Client: The target is a bacterial HIT domain-containing protein: MKRLWTPWRMPYLSGEDRQAGEDLPSGCIFCAKPQASDEAEHILCRGQHCYVTLNKYPYNNGHLMVIPYRHVASTEDLEIPALTEMMVLTNLSLAVLRRAYHPHGFNLGINLGEAAGAGIAEHVHLHIVPRWRADTNFMPIIGETRVIPEMLEETYRRLRPIFDELWGDRTTGS

The starting minibinder is: RELTPLEQFEELFEEAMALVDNPAYADEIFESMARGHYDLSKEYVARGEDAEEELQEVDRIYRRFLRAFLRYHN

Co-folded model of the target and the binder:
């Protein structure tokens, strides 16, 4: 494969190893994320039963996930406190995203099983995707400013302070 | 002749799509496509109406990549 000279070229196509070729040893990535620092894993909020993190492959700016700490494949296997907190953190996330981005709507969804499109079918996670009218065909304009895609670090810096304000200082523990 | 930045992004898209189902390259192809989309979008927005077609095209290319990518890596 030919390498093109631009700042966004993939520097590892030559076969040199980097973090992407290094698998988590034997663990679920969603189990491992709470064991690292919030900044390293882009964790926005830590509840008693669930946490909120950025999706590293966002569909739109502010694509979040609400993830229970328990490693179960289905919401059917979560106890009521975890199910309740999942929706509480979902509502918190919606309030944060409305303040940060003024989206026109949201998709909320859980993919259960590989056939439903789950990337990690063994650990249930709820997606929260902000949506704008015509966002499948054209970059939306909000007010007088066009909405530009963000890189994940930019999204984290935007959302984390709002989560801290609305949820309180629950993010100081890792 | 030299490729335009948009044409270079199209070539990046083709390279990324050739690897789209390979988890070993998922982070790299995503980061490259996302960075290209971000950089070109910012440039074309700054150019305003003179670059509206380019802006639409870079977003269309990125959305095609993203839909395919998320079928494998969501």
């Amino acid at each position: 494969m030919k390498r093109l000279w631009t700042p966004w070229r993939m520097p590892y196509l030559s076969g040199e190893d980097r973090q992407a070729g290094e698998d988590l040893p034997s663990g679920c990535i969603f189990c491992a994320k709470p064991q690292a620092s919030d900044e390293a894993e882009h964790i926005l909020c830590r509840g008693q039963h669930c946490y909120v993190t950025l999706n590293k492959y966002p569909y739109n700016n502010g694509h979040l996930m609400v993830i229970p700490y328990r490693h179960v494949a289905s919401t059917e296997d979560l106890e009521i406190p975890a199910l309740t907190e999942m929706m509480v953190l979902t509502n918190l996330s919606l309030a944060v995203l409305r303040r940060a981005y003024h989206p026109h709507g949201f998709n909320l969804g859980i993919n259960l099983g590989e056939a439903a499109g789950a990337g990690i079918a063994e650990h249930v996670h709820l997606h929260i995707v902000p949506r704008w009218r015509a966002d499948t065909n054209f970059m939306p304009i909000i007010g007088e400013t066009r909405v530009i895609p963000e890189m994940l670090e930019e999204t984290y810096r935007r959302l984390r302070p709002i989560f801290d304000e609305l949820w309180g200082d629950r993010t100081t523990g890792s | 002749r030299e490729l335009t930045p948009l044409e270079q992004f199209e070539e990046l898209f083709e390279e990324a799509m050739a690897l789209v189902d390979n988890p070993a390259y998922a982070d790299e192809i995503f980061e490259s496509m996302a960075r290209g989309h971000y950089d070109l979008s910012k440039e074309y927005v700054a150019r305003g109406e003179d670059a509206e077609e380019e802006l639409q095209e870079v977003d269309r290319i990125y959305r095609r990549f993203l839909r395919a990518f998320l079928r494998y890596h969501n």

Consultant: All structures here, and all verdicts on whether binding rises, falls or holds, are computed rather than measured.

Client: Tell me if Ser32→Ile + Ala34→Phe compromises binding.

Consultant: No, predicted binding strengthens. On the binder's second helix, Ile32 gives up serine's hydrogen bond to the target's Trp8 backbone but lies against Trp8 and Met10. Ala34 only grazed target Met151, whereas Phe34 covers it and Pro149. Either substitution could help by burying more nonpolar surface. This mutant becomes the incumbent.

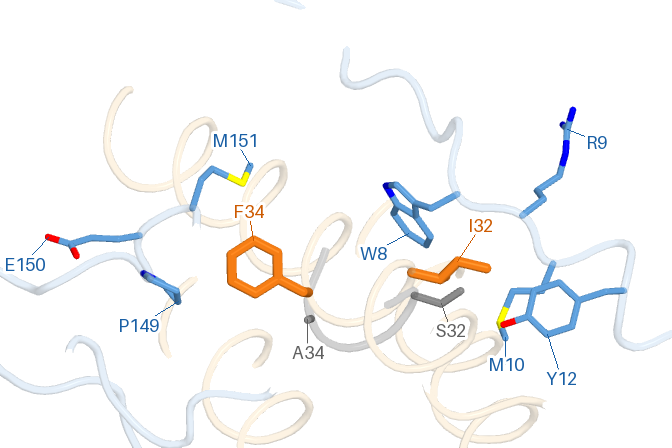
Ser32→Ile + Ala34→Phe near target Trp8, Met10, Pro149 and Met151, with old side chains gray, new ones orange and target residues blue. In every panel, a dashed line is a polar contact in that particular model; some don't hold up in repeat predictions, and the text doesn't count them.

Client: For Ile32→Pro + Leu40→Thr, which way does binding move?

Consultant: Sharply downward in the prediction, with no reliable placement on the target. Ile32 touched the target's Trp8 and Met10, and Leu40 its Leu4. Proline and threonine both suit helices poorly, so the second helix may be distorted.

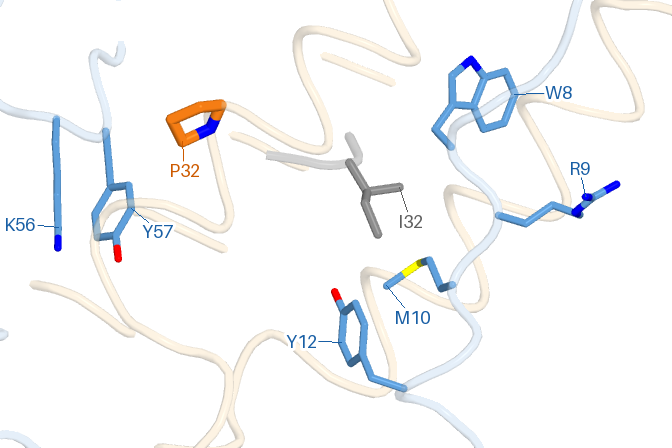
Ile32→Pro, laid onto the incumbent's pose, near target Trp8 and Met10.

Client: How does Leu12→Pro + Arg71→Ile affect recognition of the target?

Consultant: Predicted recognition suffers. The first helix's Leu12 rested against target Trp8, Arg9 and Met10; proline keeps no steady contact, and the binder shifts. Position 71 skims target Gly117 either way, so proline is the likelier cause.

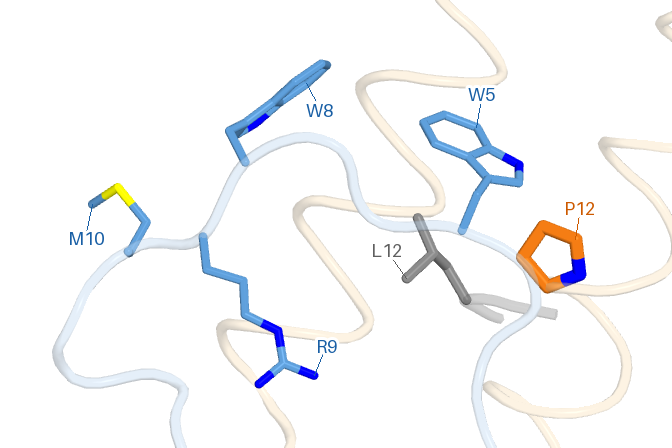
Leu12→Pro near target Trp8, Arg9 and Met10.

Client: With Asp59→Tyr + Asn74→Gln, does the binder hold on any differently?

Consultant: Yes, it is predicted to hold better. On the third helix, Asp59 touched target Phe138 and Met139 and formed a salt bridge with Arg146. Tyrosine forfeits that bridge but spreads along the target loop from Asp135 to Pro140, hydrogen bonding to the Asp135 and Phe138 backbones. Terminal Gln74 still touches target His127 but loses asparagine's hydrogen bonds. This is the new incumbent.

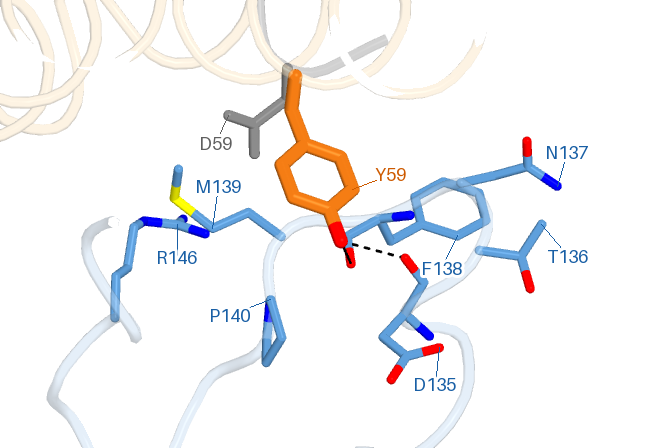
Asp59→Tyr beside the target's Asp135 to Pro140 loop and Arg146.

Client: Does Glu28→Phe + His37→Val leave binding intact?

Consultant: No, predicted binding is badly impaired, and the docking becomes uncertain. Binder Glu28 lay against target Tyr12, and His37 against Pro149. Valine may cover that proline less well than a ring, or phenylalanine may fit poorly.

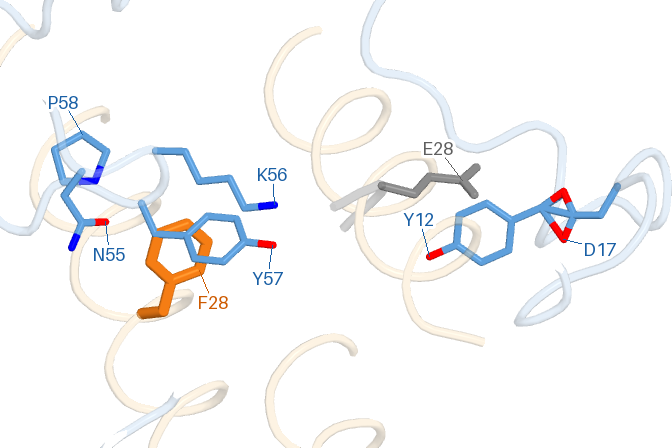
Glu28→Phe, laid onto the incumbent's pose, near target Tyr12 and Lys56.

Client: Explain what Phe30→Leu + Arg63→Gln does to binding.

Consultant: It severely impairs modelled binding, leaving no trustworthy arrangement. Binder Phe30 sat against target Tyr57 and Pro58, while Arg63 hydrogen bonded to the target's Tyr59, Asn60 and Asp135. Leucine lacks the flat ring and glutamine the reach and charge; either loss could matter.

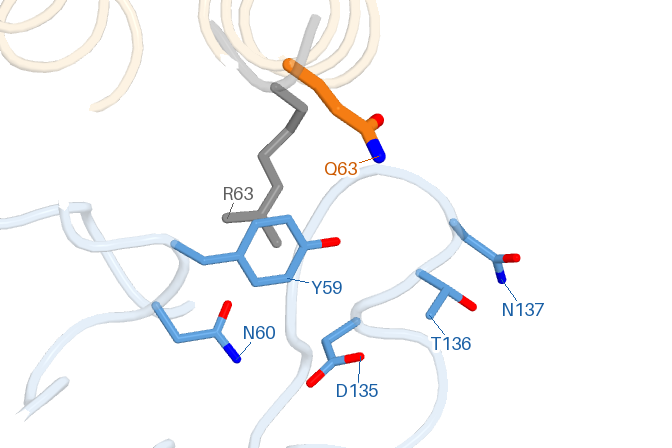
Arg63→Gln near target Tyr59, Asn60 and Asp135.

Client: Tell me whether Asp39→Leu + His73→Met weakens binding.

Consultant: Yes, heavily, by prediction; the binder finds no settled position. Its Asp39 only brushed target Pro7 and Trp8, while His73 leaned on Tyr57. Losing that ring contact or the charge at 39 might be responsible.

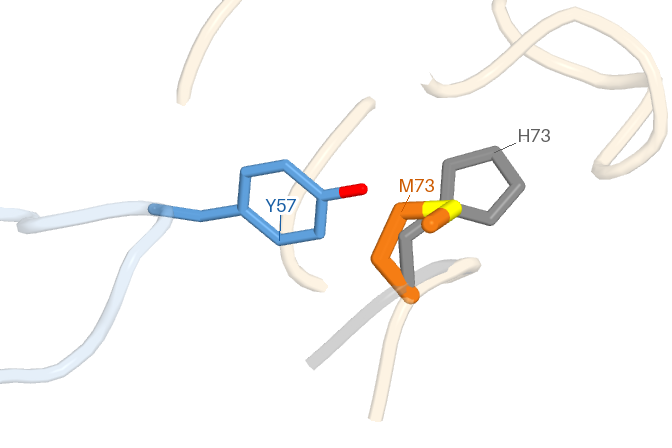
His73→Met, laid onto the incumbent's pose, beside target Tyr57.

Client: Indicate the direction of any change with Tyr59→Asp + Arg67→Lys.

Consultant: Downward: predicted binding deteriorates. Aspartate still meets target Phe138 and Met139 but covers less of their loop, and lysine drops Arg67's hydrogen bond to the target's Thr136 backbone. This supports tyrosine at binder position 59, though both losses may contribute.

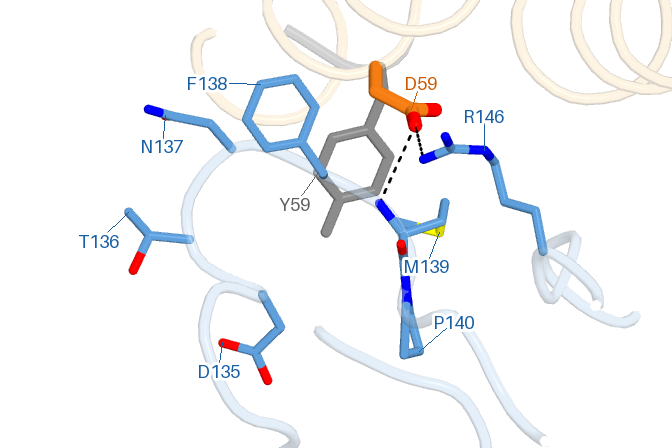
Tyr59→Asp beside the target's Asp135 to Pro140 loop.

Client: Help me understand the effect of Ile29→Leu + Phe30→Ile on recognition.

Consultant: Recognition suffers greatly in the model, which cannot place the binder with confidence. Ile29 hardly reached target Met10 and Tyr12, but Phe30 pressed against Tyr57 and Pro58. Both mutants lacking that ring fare badly, suggesting an aliphatic side chain cannot replace it.

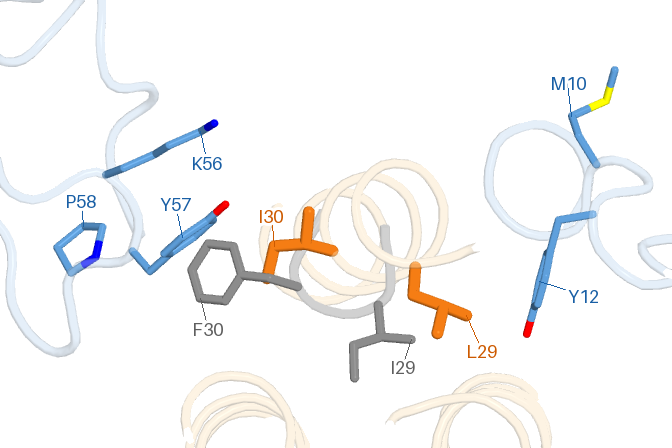
Ile29→Leu + Phe30→Ile near target Met10, Tyr12, Tyr57 and Pro58.

Client: If we swap in Pro5→Gly + Phe69→Trp, does the hold change?

Consultant: Yes, the predicted hold is far weaker, with no dependable docking. Binder Pro5 scarcely met target Trp8, while Phe69 lay against Tyr57. Tryptophan may be too bulky there, or glycine may loosen the first helix.

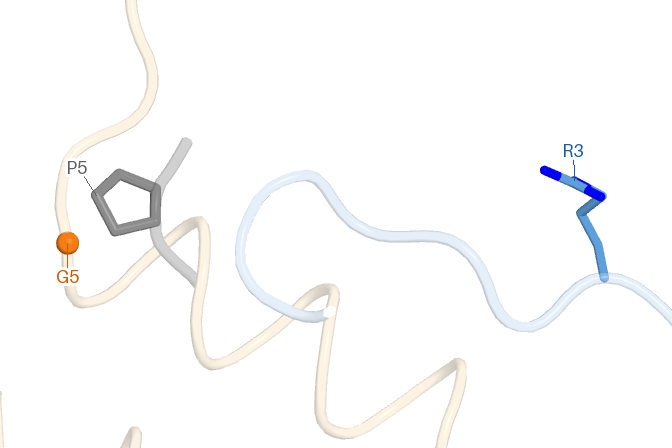
Pro5→Gly near target Arg3.

Client: Is binding intact after His37→Glu + Val45→Ala?

Consultant: No, it is predicted to fall steeply, and the complex is poorly defined. Binder His37 and Val45 covered target Pro149 and Ile148, respectively. A carboxylate and a small methyl group plausibly serve this nonpolar stretch poorly.

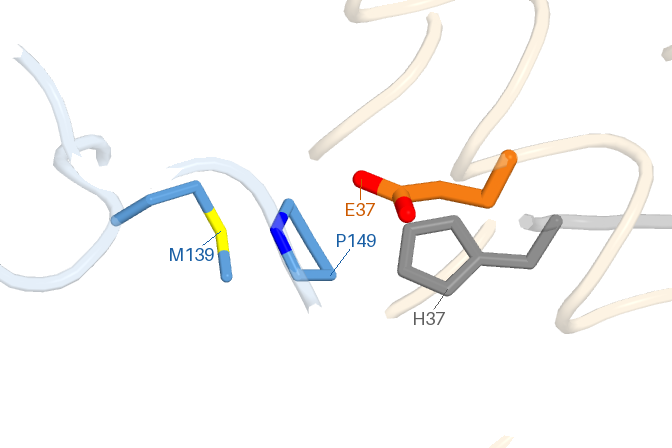
His37→Glu near target Met139 and Pro149.

Client: Explain what Leu19→Glu + Glu43→Leu does.

Consultant: It leaves predicted binding about the same. Binder Leu19 only grazed target Tyr12, and neither Glu19 nor either residue at 43 makes lasting contact, which probably explains the tolerance. The incumbent stays.

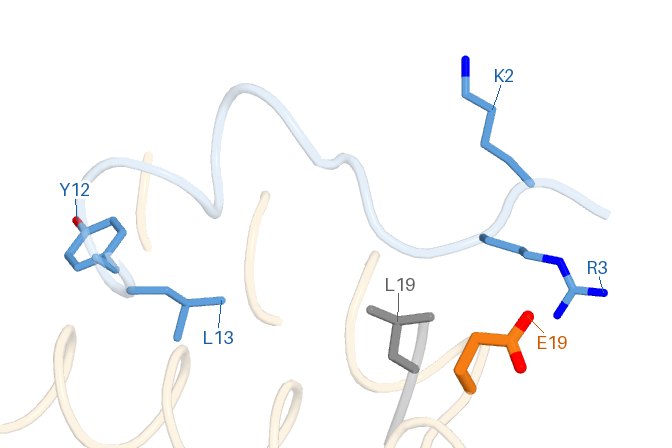
Leu19→Glu near target Tyr12 and Leu13.

Client: Does Val45→Ile + Glu52→Asp compromise binding?

Consultant: No, modelled binding is essentially intact. Ile45 keeps valine's contact with target Ile148 and also reaches Arg146, while Asp52 preserves glutamate's salt bridge to that arginine. The chemistry is conserved, and the incumbent is retained.

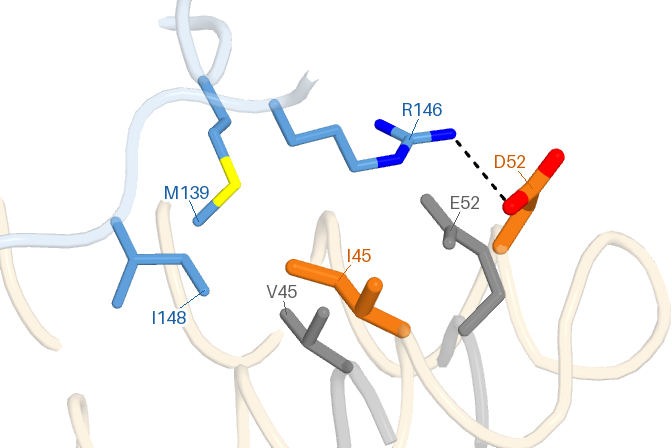
Val45→Ile + Glu52→Asp near target Arg146 and Ile148.

Client: For Phe9→Met + Asp39→Trp, which way does binding go?

Consultant: Far downward in the prediction, with no credible placement. Binder Phe9 had no steady target contact and Asp39 only skirted Pro7 and Trp8, so the contacts don't explain it. Both mutants with a hydrophobic residue at 39 fare badly, though neither isolates it.

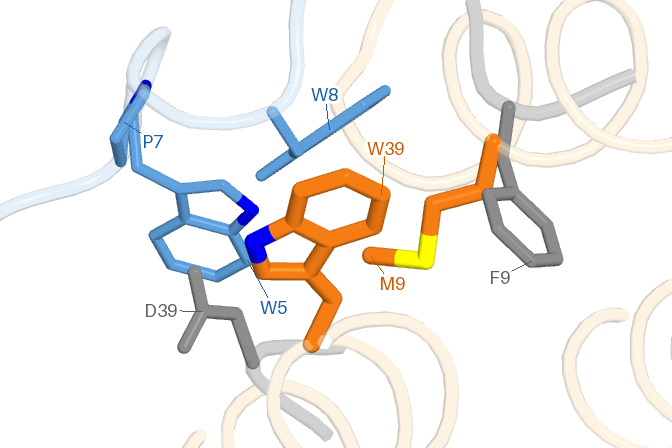
Phe9→Met + Asp39→Trp, laid onto the incumbent's pose, near target Trp5, Pro7 and Trp8.

Client: What does Ile29→Leu + Gln74→Asn do to recognition?

Consultant: Predicted recognition looks essentially the same, so the incumbent stands. Leu29 sits closer to target Met10 and Tyr12, and Asn74 trades glutamine's contact with target His127 for a backbone hydrogen bond to Gly119. By inference, Phe30→Ile drove the earlier loss alongside Leu29, and Asp59→Tyr the earlier gain alongside Gln74.

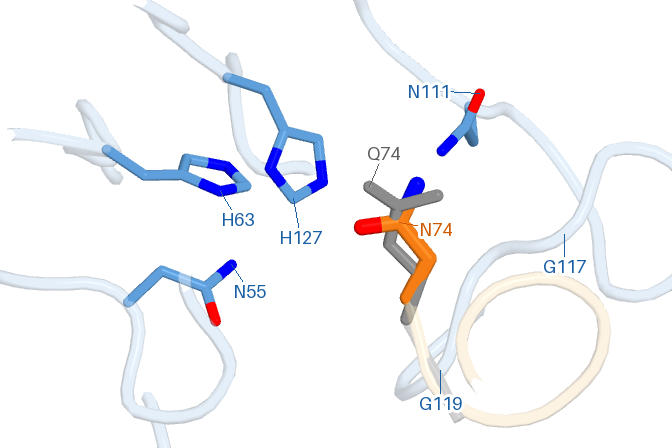
Gln74→Asn near target Gly119 and His127.

Client: With Phe34→Tyr + His37→Tyr, does the binder hold on differently?

Consultant: Yes, it is expected to hold better. Tyr34 keeps phenylalanine's contacts with target Pro149, Glu150 and Met151 and adds a hydrogen bond to the Glu150 backbone. Tyr37, like histidine, sets a ring against Pro149. Either could contribute, and both are carried forward.

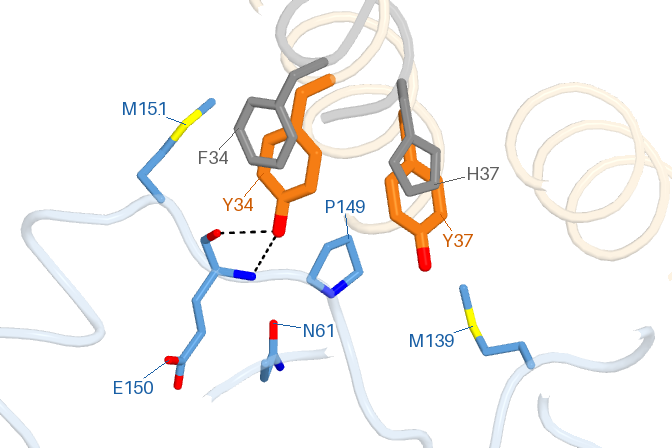
Phe34→Tyr + His37→Tyr near target Pro149, Glu150 and Met151.

Client: Which design is best overall?

Consultant: That last mutant, predicted to bind far better than the start through a confidently modelled interface. It carries Ser32→Ile + Ala34→Tyr + His37→Tyr + Asp59→Tyr + Asn74→Gln: RELTPLEQFEELFEEAMALVDNPAYADEIFEIMYRGYYDLSKEYVARGEDAEEELQEVYRIYRRFLRAFLRYHQ

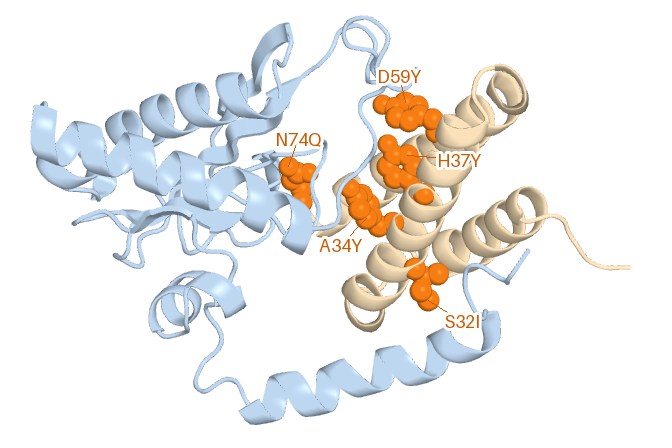
The final complex, with the target pale blue, the binder pale orange and side chains differing from the start as orange spheres.

Client: What does this target want from a binder?

Consultant: The predictions favor aromatic rings on its loops, especially tyrosines that can also hydrogen bond, although paired substitutions make individual credit tentative. Binder Tyr34, Tyr37 and Tyr38 cover the target's Pro149 to Met151, and binder Tyr59 lines the Asp135 to Pro140 loop. Phe30 and Phe69 meet target Tyr57, while Arg63 hydrogen bonds to the target's Tyr59 and Asn60.

They also favor isoleucine at binder position 32, which ends up against target Leu13, valine or isoleucine at 45 for Ile148, and an acid at 52 for Arg146. Positions 19, 29, 43 and 74 tolerate the changes tried. The predictions argue against prolines within helices, removing rings at 30, 37, 59 or 73, enlarging Phe69, shortening Arg63, and hydrophobic replacements for Asp39.